The target is a DUF4224 domain-containing protein from Entomomonas, possibly just one domain of it. The site is mostly helical, combining a hydrophobic patch with an arginine-rich stretch, and the binder is an antibody Fv.

Target sequence: MSEVLDEDDVFRLTRRKHTKPQREVLDAMGIRYFVHPVDNVIIIPKSSIQIEDKTKVKRQPKWNDNG

Starting design: VH: QVQLVQSGAEVKKPGSSVKVSCKASGGSISKLIIGWVRQAPGQGLEWVGSVIPSVDLINYARKFQGRVTITADKSSNIAYMELTSLRFEDTAVYYCARLNKFRPRGPGKSAYTTMDVWGQGTTVTVSS VL: QSALTQPPSASGSPGQSVTISCTGTYNEIGGYNNISWYQQHAGKVPKLMIFEVSRRPSGVPDRFSGSKSGNTASLTVSGLQAEDEADYYCSSFVIFDYRTVFGGGTKLTVL

Folding the sequences together gives this model.
Amino acid sequence: MSEVLDEDDVFRLTRRKHTKPQREVLDAMGIRYFVHPVDNVIIIPKSSIQIEDKTKVKRQPKWNDNG
Amino acid sequence: QVQLVQSGAEVKKPGSSVKVSCKASGGSISKLIIGWVRQAPGQGLEWVGSVIPSVDLINYARKFQGRVTITADKSSNIAYMELTSLRFEDTAVYYCARLNKFRPRGPGKSAYTTMDVWGQGTTVTVSS
Amino acid sequence: QSALTQPPSASGSPGQSVTISCTGTYNEIGGYNNISWYQQHAGKVPKLMIFEVSRRPSGVPDRFSGSKSGNTASLTVSGLQAEDEADYYCSSFVIFDYRTVFGGGTKLTVL
């Protein structure tokens, strides 16, 4: 399982084909993403859209729920 | 501090149309995501559709596809929901709501997905 | 587009705990954490009680808690009080389809 969304999933999420419109949608939806420094493609970690990672058990500090 | 104030109650005949307004204050509608939810008497909440005005992304529940139009007017700070070909079953309270993004619990873990601010509701009655 | 499945009613006596279930698909619940719970008193607008499975907005008492297991999310109301009598709706946001799905609602009665 890839830890990032593939190109088809990025299109499905943003309904856009080009990087600038994709960033505009992601910004409007509040979704965290990165721009690859070499080829300028959008990188969206699966954790940005809260997909469960079934392949790992993570040890992380618990956060305060006071929003 | 965002508040949503909806237009007043409407009584409509079958086959007609209704257009409900949702005016935002305390923030620009171009920075909001607005969802529309209805509730028929004695029934549950039912999503109608949503709009992201800044990027003109709109989605409708399949049940309403073809009869509903959701728009946003950035200059007036008002979102609209229009429902056509009204039936008796469309009698309901119609709500607009803001989808919000809360502070991340950890790095990169939130999006605007949760309806935390609701309009007061607009009662639409479809009656002969 | 199907509603999430909730029991139509639940009840408990003051001071007890009540758990309300919410079942959907993998794409609605099991694979994602975009799950919220709303409280609605009669004649009032809905109020957000839980988001992201288990988080509480400011002002919601900690006797309201949420969890999920597989394709089922749960709302637990502990230390039940008379004012908890209301309808409760679960909700999922299906992010790839950009749509909200509500459960059918559960009427919680305080005995």

All structures and binding effects here are computed predictions, not experimental findings. Numbering is sequential along each chain. Binder residues are marked heavy or light, and unmarked residues belong to the target.

At the start, CDR-H2 lies against Arg15, Arg16 and the helix carrying Glu24, Val25 and Ala28. CDR-H3 covers Ala28 to Gly30 and reaches Trp63 and Asp65, while CDR-L3 meets Arg12, Leu13, Met29 and Ile49, among others. Each variant is made from the best design so far, called the parent.

## Variant 1: heavy S54M + R103N

Heavy Ser54 grazes Ala28, and heavy Arg103 grazes Gly67. In summary, the prediction is a neutral change, so the parent stays. Heavy Met54 packs against Ala28 and heavy Asn103 finds no steady partner. Heavy Lys101 loses its Gly30 contacts, which may offset the new packing.

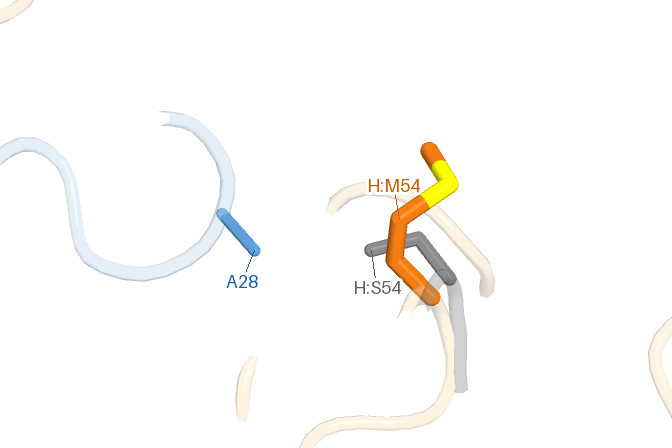
Heavy S54M beside Ala28, with the old side chain gray, the new one orange and the target blue. In every panel, a dashed line is a polar contact in that particular model; some don't hold up in repeat predictions, and the text doesn't count them.

## Variant 2: heavy I33V + light G31E

Heavy Ile33 brushes Ala28 and Met29, and light Gly31 brushes Gln50 and Ile51. This variant is predicted to bind more loosely than the parent. The shorter heavy Val33 no longer reaches Met29, light Glu31 gains nothing, and light Phe96 loses Leu13. Thinner hydrophobic packing is a plausible cause.

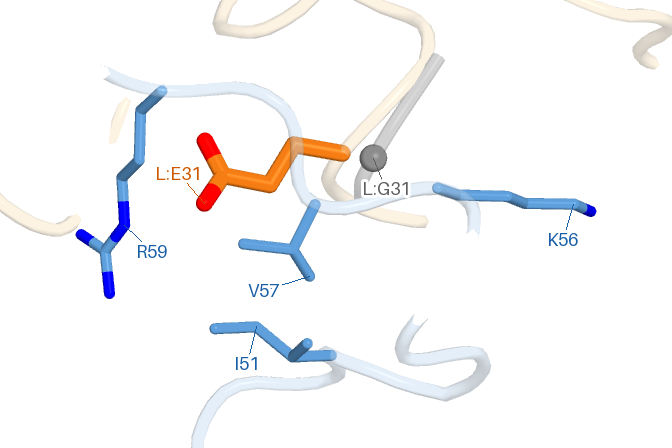
Light G31E near Ile51, Lys56, Val57 and Arg59, with the old binder laid onto the new pose.

## Variant 3: heavy I52S + light N34Y + F96L

Heavy Ile52 lightly touches Ala28 and Met29, as light Asn34 does Ile49. Light Phe96 lies against Leu5, Asp9, Arg12, Leu13 and Ile49, its backbone hydrogen-bonded to Arg15. Judged against the parent, the set confers greatly diminished predicted binding.

Light Tyr34 hydrogen-bonds to the backbone of Ser48 and Ile49, but light Leu96 gives up Leu5, Asp9 and Arg15, and heavy Ser52 loses Met29. A small polar residue may suit the methionine's surroundings poorly, though no substitution is isolated.

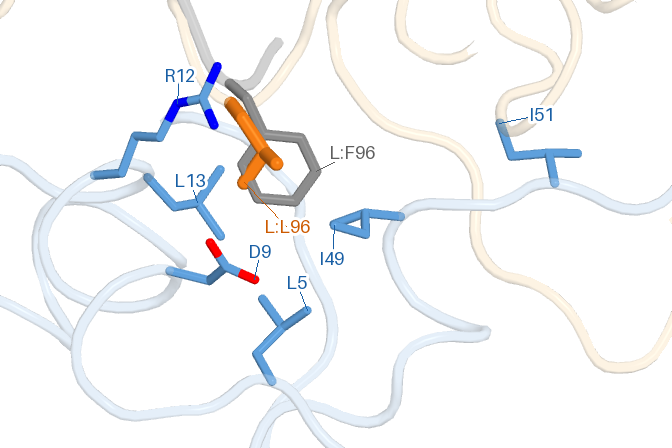
Light F96L among Leu5, Asp9, Arg12, Leu13 and Ile49.

## Variant 4: heavy K101S + S110N + light N34G

Heavy Lys101 contacts Gly30 and hydrogen-bonds to its backbone. Heavy Ser110 skims Gly30 and Ser48, and light Asn34 skims Ile49. When these substitutions enter the parent, predicted binding is weakened. The pose shifts and heavy Ser101 bonds to the Met29 backbone, while heavy Tyr112 loses its own bond and packing there, probably a poor trade.

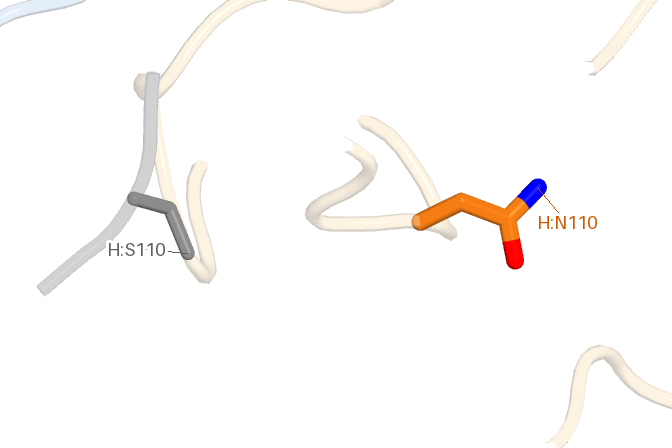
Heavy S110N, with the old binder laid onto the new pose and no target residue close enough to draw.

## Variant 5: light G31L + F96Y + Y98K

Light Gly31 grazes Gln50 and Ile51, light Phe96 covers the patch around Leu13, and light Tyr98 rests on Met29. Introduced together, the substitutions are neutral for predicted binding.

Light Leu31 packs against Ile51, and light Tyr96 keeps the ring's packing but loses the backbone bond to Arg15. Light Lys98 retains Met29 and bonds to the backbone of Arg12 and Leu13, yet its positive charge near Arg15 may cancel those gains.

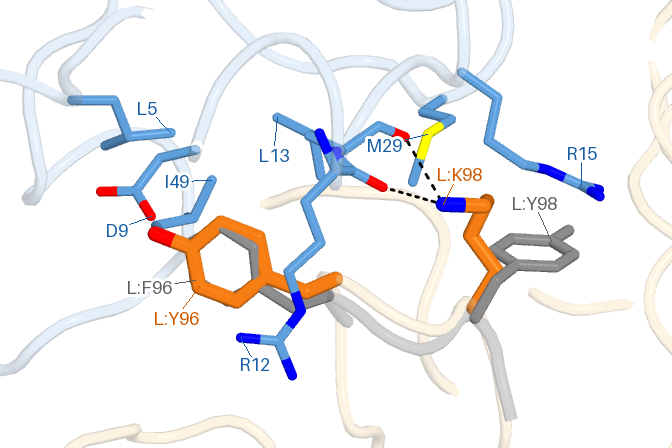
Light F96Y + Y98K with Arg12, Leu13, Arg15, Met29 and Ile49.

## Variant 6: heavy K109R + light F96L + Y98W

Heavy Lys109 just reaches Ser47 and Gln50, while light Phe96 and light Tyr98 sit on the Leu13 patch and Met29, respectively. The computed verdict is an improvement, and this becomes the parent.

Heavy Arg109 stays peripheral, light Leu96 holds only Asp9 and Arg12, and light Trp98 lies on Met29. Heavy Ile52 now packs there too, and the heavy Ile58 backbone bonds to Arg15. The broad indole may enclose the methionine better. Light F96L also appears in variant 3, so it seems unlikely to explain that loss alone.

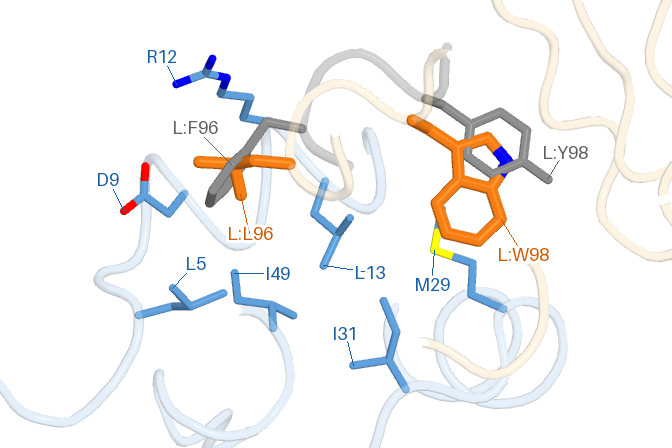
Light F96L + Y98W with Asp9, Arg12, Leu13, Met29 and Ile49.

## Variant 7: heavy P107R + light I95V + L96F

Heavy Pro107 has no steady contact, light Ile95 rests on Ile49, and light Leu96 on Asp9 and Arg12. This combination is expected to bind more loosely. Light Val95 keeps Ile49 and light Phe96 adds Leu5 and Ile49, but heavy Arg107 lands near Arg32. Charge repulsion could be responsible, as could the lost backbone bond between light Gly31 and Ile51.

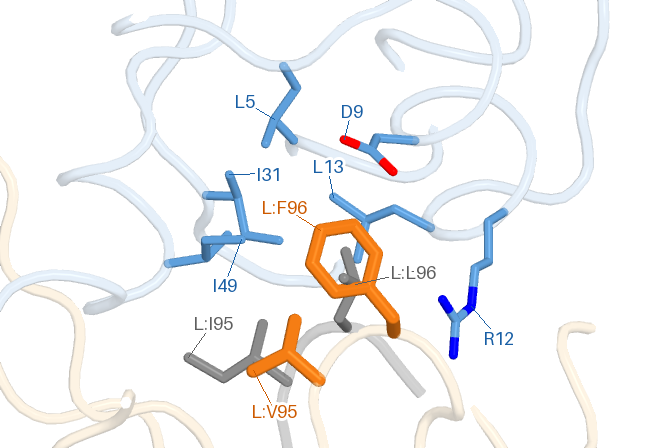
Light I95V + L96F with Leu5, Asp9, Arg12 and Ile49.

## Variant 8: heavy L57Y + light V94F

Heavy Leu57 sits against Thr14, Arg15 and Met29, whereas light Val94 has no stable contact. Compared with the parent, the pair confers improved predicted binding and is carried forward.

Heavy Tyr57 keeps those partners, adds Leu13 and Val25, and hydrogen-bonds to the Leu13 backbone. Tyrosine offers both a wide packing face and a hydroxyl. Since light Phe94 remains off the target, the tyrosine is the likelier contributor, although it is not tested alone.

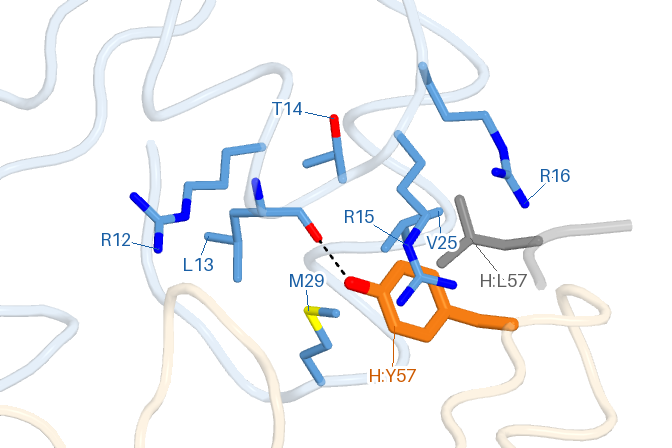
Heavy L57Y among Leu13, Thr14, Arg15, Val25 and Met29.

## Variant 9: heavy R109K + A111K + light W98K

Heavy Arg109 brushes Arg32, Ser47, Ser48 and Gln50, heavy Ala111 skims Met29 to Ile31, and light Trp98 covers Met29. With these substitutions, modelled binding is weakened.

In a shifted pose, heavy Lys111 makes a backbone bond with Gly30. Light Lys98 keeps Met29 and bonds to the Arg12 backbone, but again sits near Arg15. Trading the indole for a like charge probably costs something.

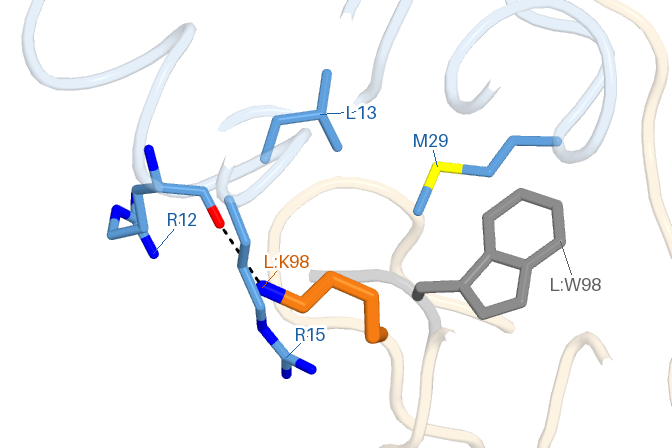
Light W98K near Arg12, Arg15 and Met29, with the old binder laid onto the new pose.

## Variant 10: heavy S110T + light G30N + Y32Q

Heavy Ser110 grazes Gly30, light Tyr32 grazes Gln50 and Ile51, and light Gly30 has no steady partner. In this binder, the set is a neutral change for predicted binding. The pose moves, but heavy Thr110 makes only glancing contacts and neither new light residue engages, so apparently little is gained or lost.

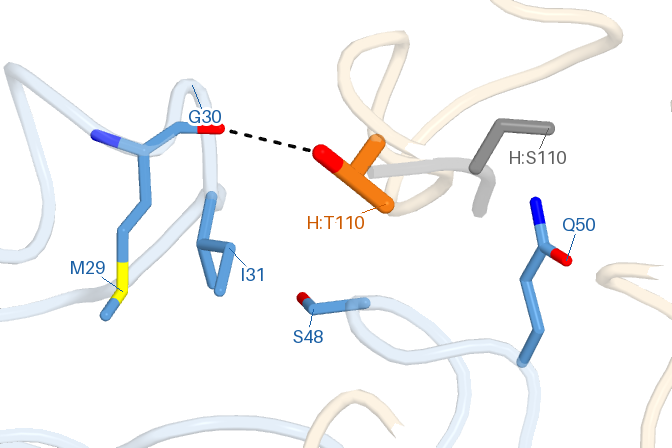
Heavy S110T near Met29, Gly30, Ile31, Ser48 and Gln50.

## Variant 11: heavy A111V + T113F + light Y32H

Heavy Ala111 skims Met29 to Ile31, heavy Thr113 has no stable contact, and light Tyr32 just reaches Gln50 and Ile51. The prediction comes out as an improvement, making this the parent.

The pose shifts and both chains gather around Gln50. The backbones of heavy Val111 and light Asn33 hydrogen-bond to it, while light His32 and heavy Tyr112 pack against it. Heavy Phe113 only brushes Met29. The gain plausibly comes from this collective rearrangement around a glutamine, which can both donate and accept hydrogen bonds.

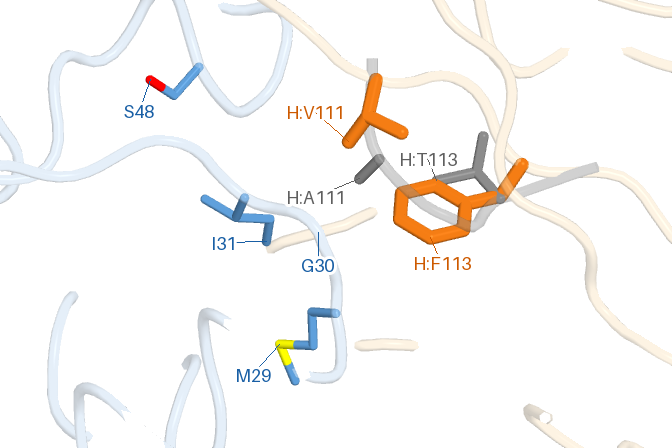
Heavy A111V + T113F beside Met29, Gly30, Ile31 and Ser48.

## Variant 12: heavy I52W + N59H + K101F

Heavy Ile52 rests on Met29, heavy Asn59 hydrogen-bonds to Arg15, and heavy Lys101 to the Ala28 backbone. The variant is predicted to bind far more loosely.

Heavy Trp52 and heavy Phe101 both reach Met29, but the pose shifts and both hydrogen bonds disappear. Heavy Ile58 also loses Arg15, and heavy Val55 leaves Glu24 and Ala28. The added bulk may lever CDR-H2 out of place.

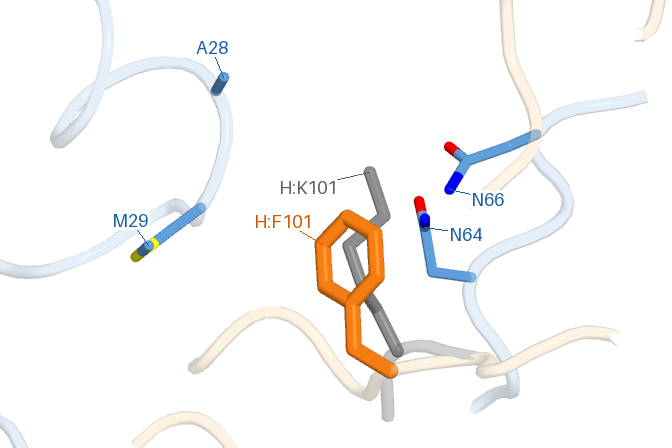
Heavy K101F near Ala28 and Met29, with the old binder laid onto the new pose.

## Variant 13: heavy I52P + Y57R + light L96G

Heavy Ile52 and heavy Tyr57 share Met29, the tyrosine also bonding to Leu13, and light Leu96 contacts Asp9, Arg12 and Ile49. Relative to the parent, the set confers sharply diminished predicted binding. No reliable pose emerges, so new contacts are unknown. Proline could distort CDR-H2, arginine could repel Arg15, and glycine leaves no side chain to pack.

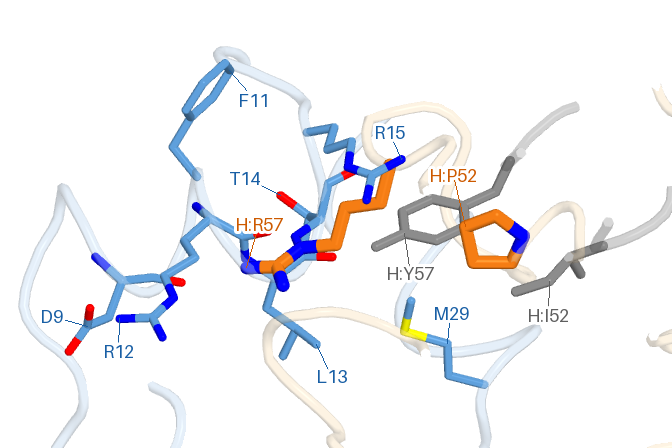
Heavy I52P + Y57R near Leu13, Arg15 and Met29, with the variant laid onto the parent's pose.

## Variant 14: heavy Y112M + light I95W

Heavy Tyr112 lies against Gln50, and light Ile95 against Ile49. When both are replaced, computed binding is weakened. Light Trp95 adds Met29 and Ile31, but the pose shifts and heavy Met112 disengages. The backbone bonds to Gln50 vanish, as does the heavy Asn59 bond to Arg15. Extra hydrophobic contact seemingly cannot repay those losses.

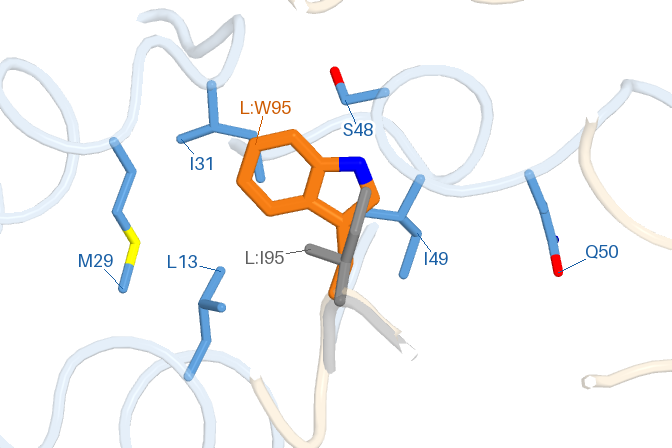
Light I95W among Met29, Ile31, Ile49 and Gln50.

## Variant 15: heavy S110K + light L96F

Heavy Ser110 touches Gln50, and light Leu96 touches Asp9, Arg12 and Ile49. Introduced into the parent, the pair is a predicted setback. Both new residues keep the same partners, while heavy Asn59 loses its packing with Arg15 and heavy Lys101 gains Met29. These small changes do not clearly explain the result.

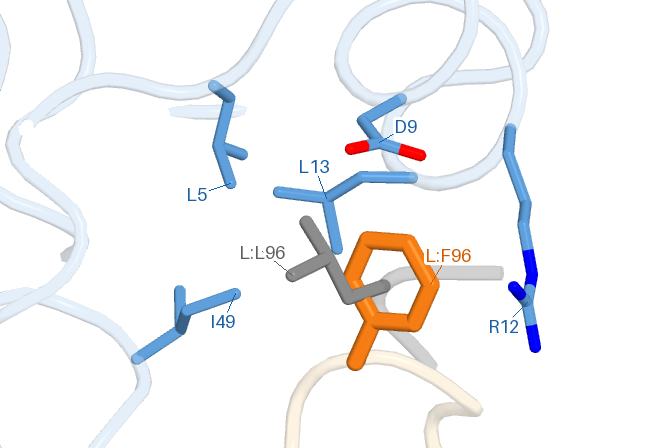
Light L96F with Asp9, Arg12, Leu13 and Ile49.

## Variant 16: heavy V55K + D56W

Heavy Val55 nestles against Glu24, Val25 and Ala28, its backbone bonded to Arg16, which heavy Asp56 grazes. The modelled result is a large setback.

Heavy Lys55 loses Ala28 and forms no salt bridge with Glu24, and heavy Trp56 only brushes Arg16. Losing a compact hydrophobe and a negative charge near arginine may matter, but the contacts hardly account for so large a drop.

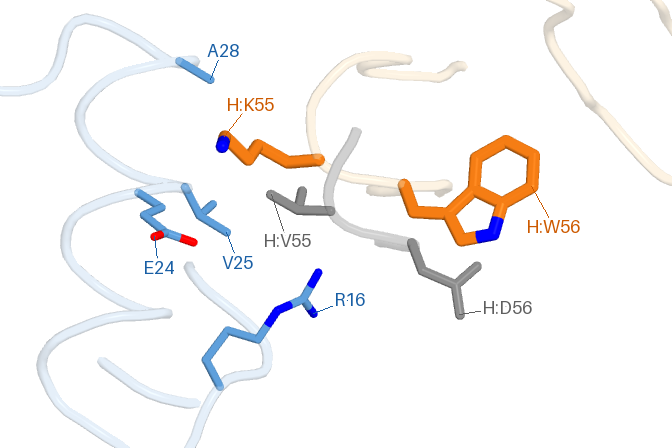
Heavy V55K + D56W with Arg16, Glu24, Val25 and Ala28.

## Variant 17: heavy I52Q + Y57E + light D97Q

Heavy Ile52 contacts Met29, heavy Tyr57 spans from Leu13 to Val25 and Met29, and light Asp97 forms a salt bridge with Arg12. This variant is expected to bind much more loosely, and its pose is too uncertain to read. Polar replacements presumably strip Met29 of hydrophobic cover, and neutral glutamine cannot keep the salt bridge.

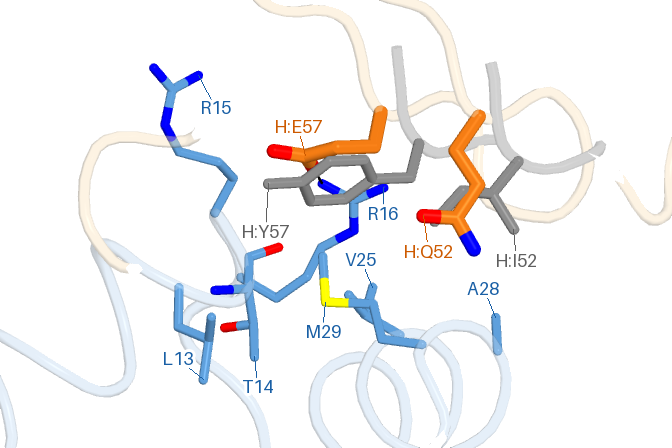
Heavy I52Q + Y57E with Leu13, Arg15, Val25 and Met29.

## Variant 18: light H32Y + L96F + W98Q

Light His32 contacts Gln50, light Leu96 contacts Asp9, Arg12 and Ile49, and light Trp98 covers Met29. Judged against the parent, the set confers diminished predicted binding. Each replacement keeps its partners, but the pose shifts, and heavy Val111 and heavy Tyr112 lose their hold on Gln50. The cost may therefore be indirect.

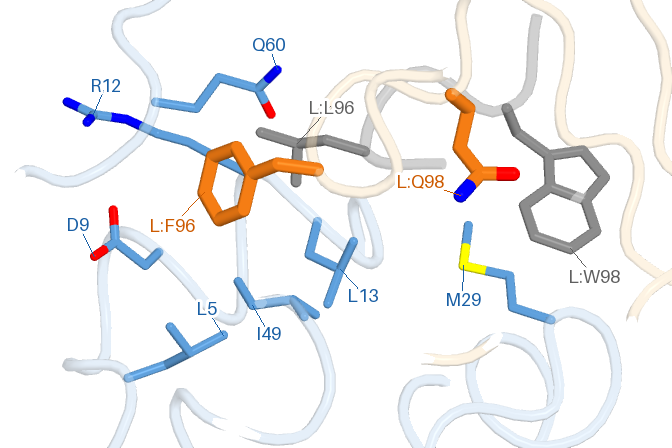
Light L96F + W98Q with Asp9, Arg12, Met29 and Ile49.

## The best design and what the target wants

The best design is variant 11, predicted to bind far better than the start and modelled with a confident interface. It carries heavy L57Y + K109R + A111V + T113F and light Y32H + V94F + F96L + Y98W.

Final design: VH: QVQLVQSGAEVKKPGSSVKVSCKASGGSISKLIIGWVRQAPGQGLEWVGSVIPSVDYINYARKFQGRVTITADKSSNIAYMELTSLRFEDTAVYYCARLNKFRPRGPGRSVYFTMDVWGQGTTVTVSS VL: QSALTQPPSASGSPGQSVTISCTGTYNEIGGHNNISWYQQHAGKVPKLMIFEVSRRPSGVPDRFSGSKSGNTASLTVSGLQAEDEADYYCSSFFILDWRTVFGGGTKLTVL

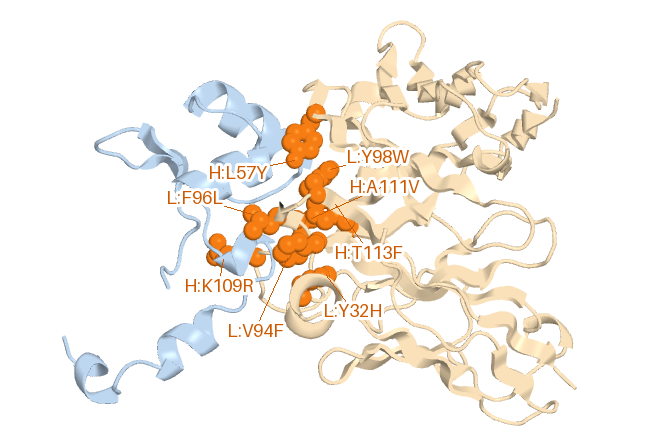
The whole final complex, with the target pale blue, the binder pale orange and side chains that differ from the start as orange spheres.

The predictions favor hydrophobic cover for Met29, supplied by heavy Ile52, heavy Tyr57 and light Trp98, with the tyrosine also bonding to the Leu13 backbone. Aliphatic residues suit the flanks: heavy Val55 against Val25 and Ala28, and light Ile95 and light Leu96 against Ile49.

Around that core, they favor polar anchors. Light Asp97 pairs with Arg12, heavy Asn59 and the heavy Ile58 backbone hold Arg15, and heavy Lys101 bonds to the Ala28 backbone. Gln50 is enclosed by heavy residues 110 to 112 and light residues 32 to 34, through packing and hydrogen bonds.

The models argue against charged residues at heavy 55 or 57, and against bulk that displaces the Arg15 or Gln50 bonds. Every variant replacing heavy Ile52 fares far worse, every return to light Phe96 fares worse, and neither variant with light Lys98 beside Arg15 improves. Because substitutions always come in groups, these are trends rather than isolated effects.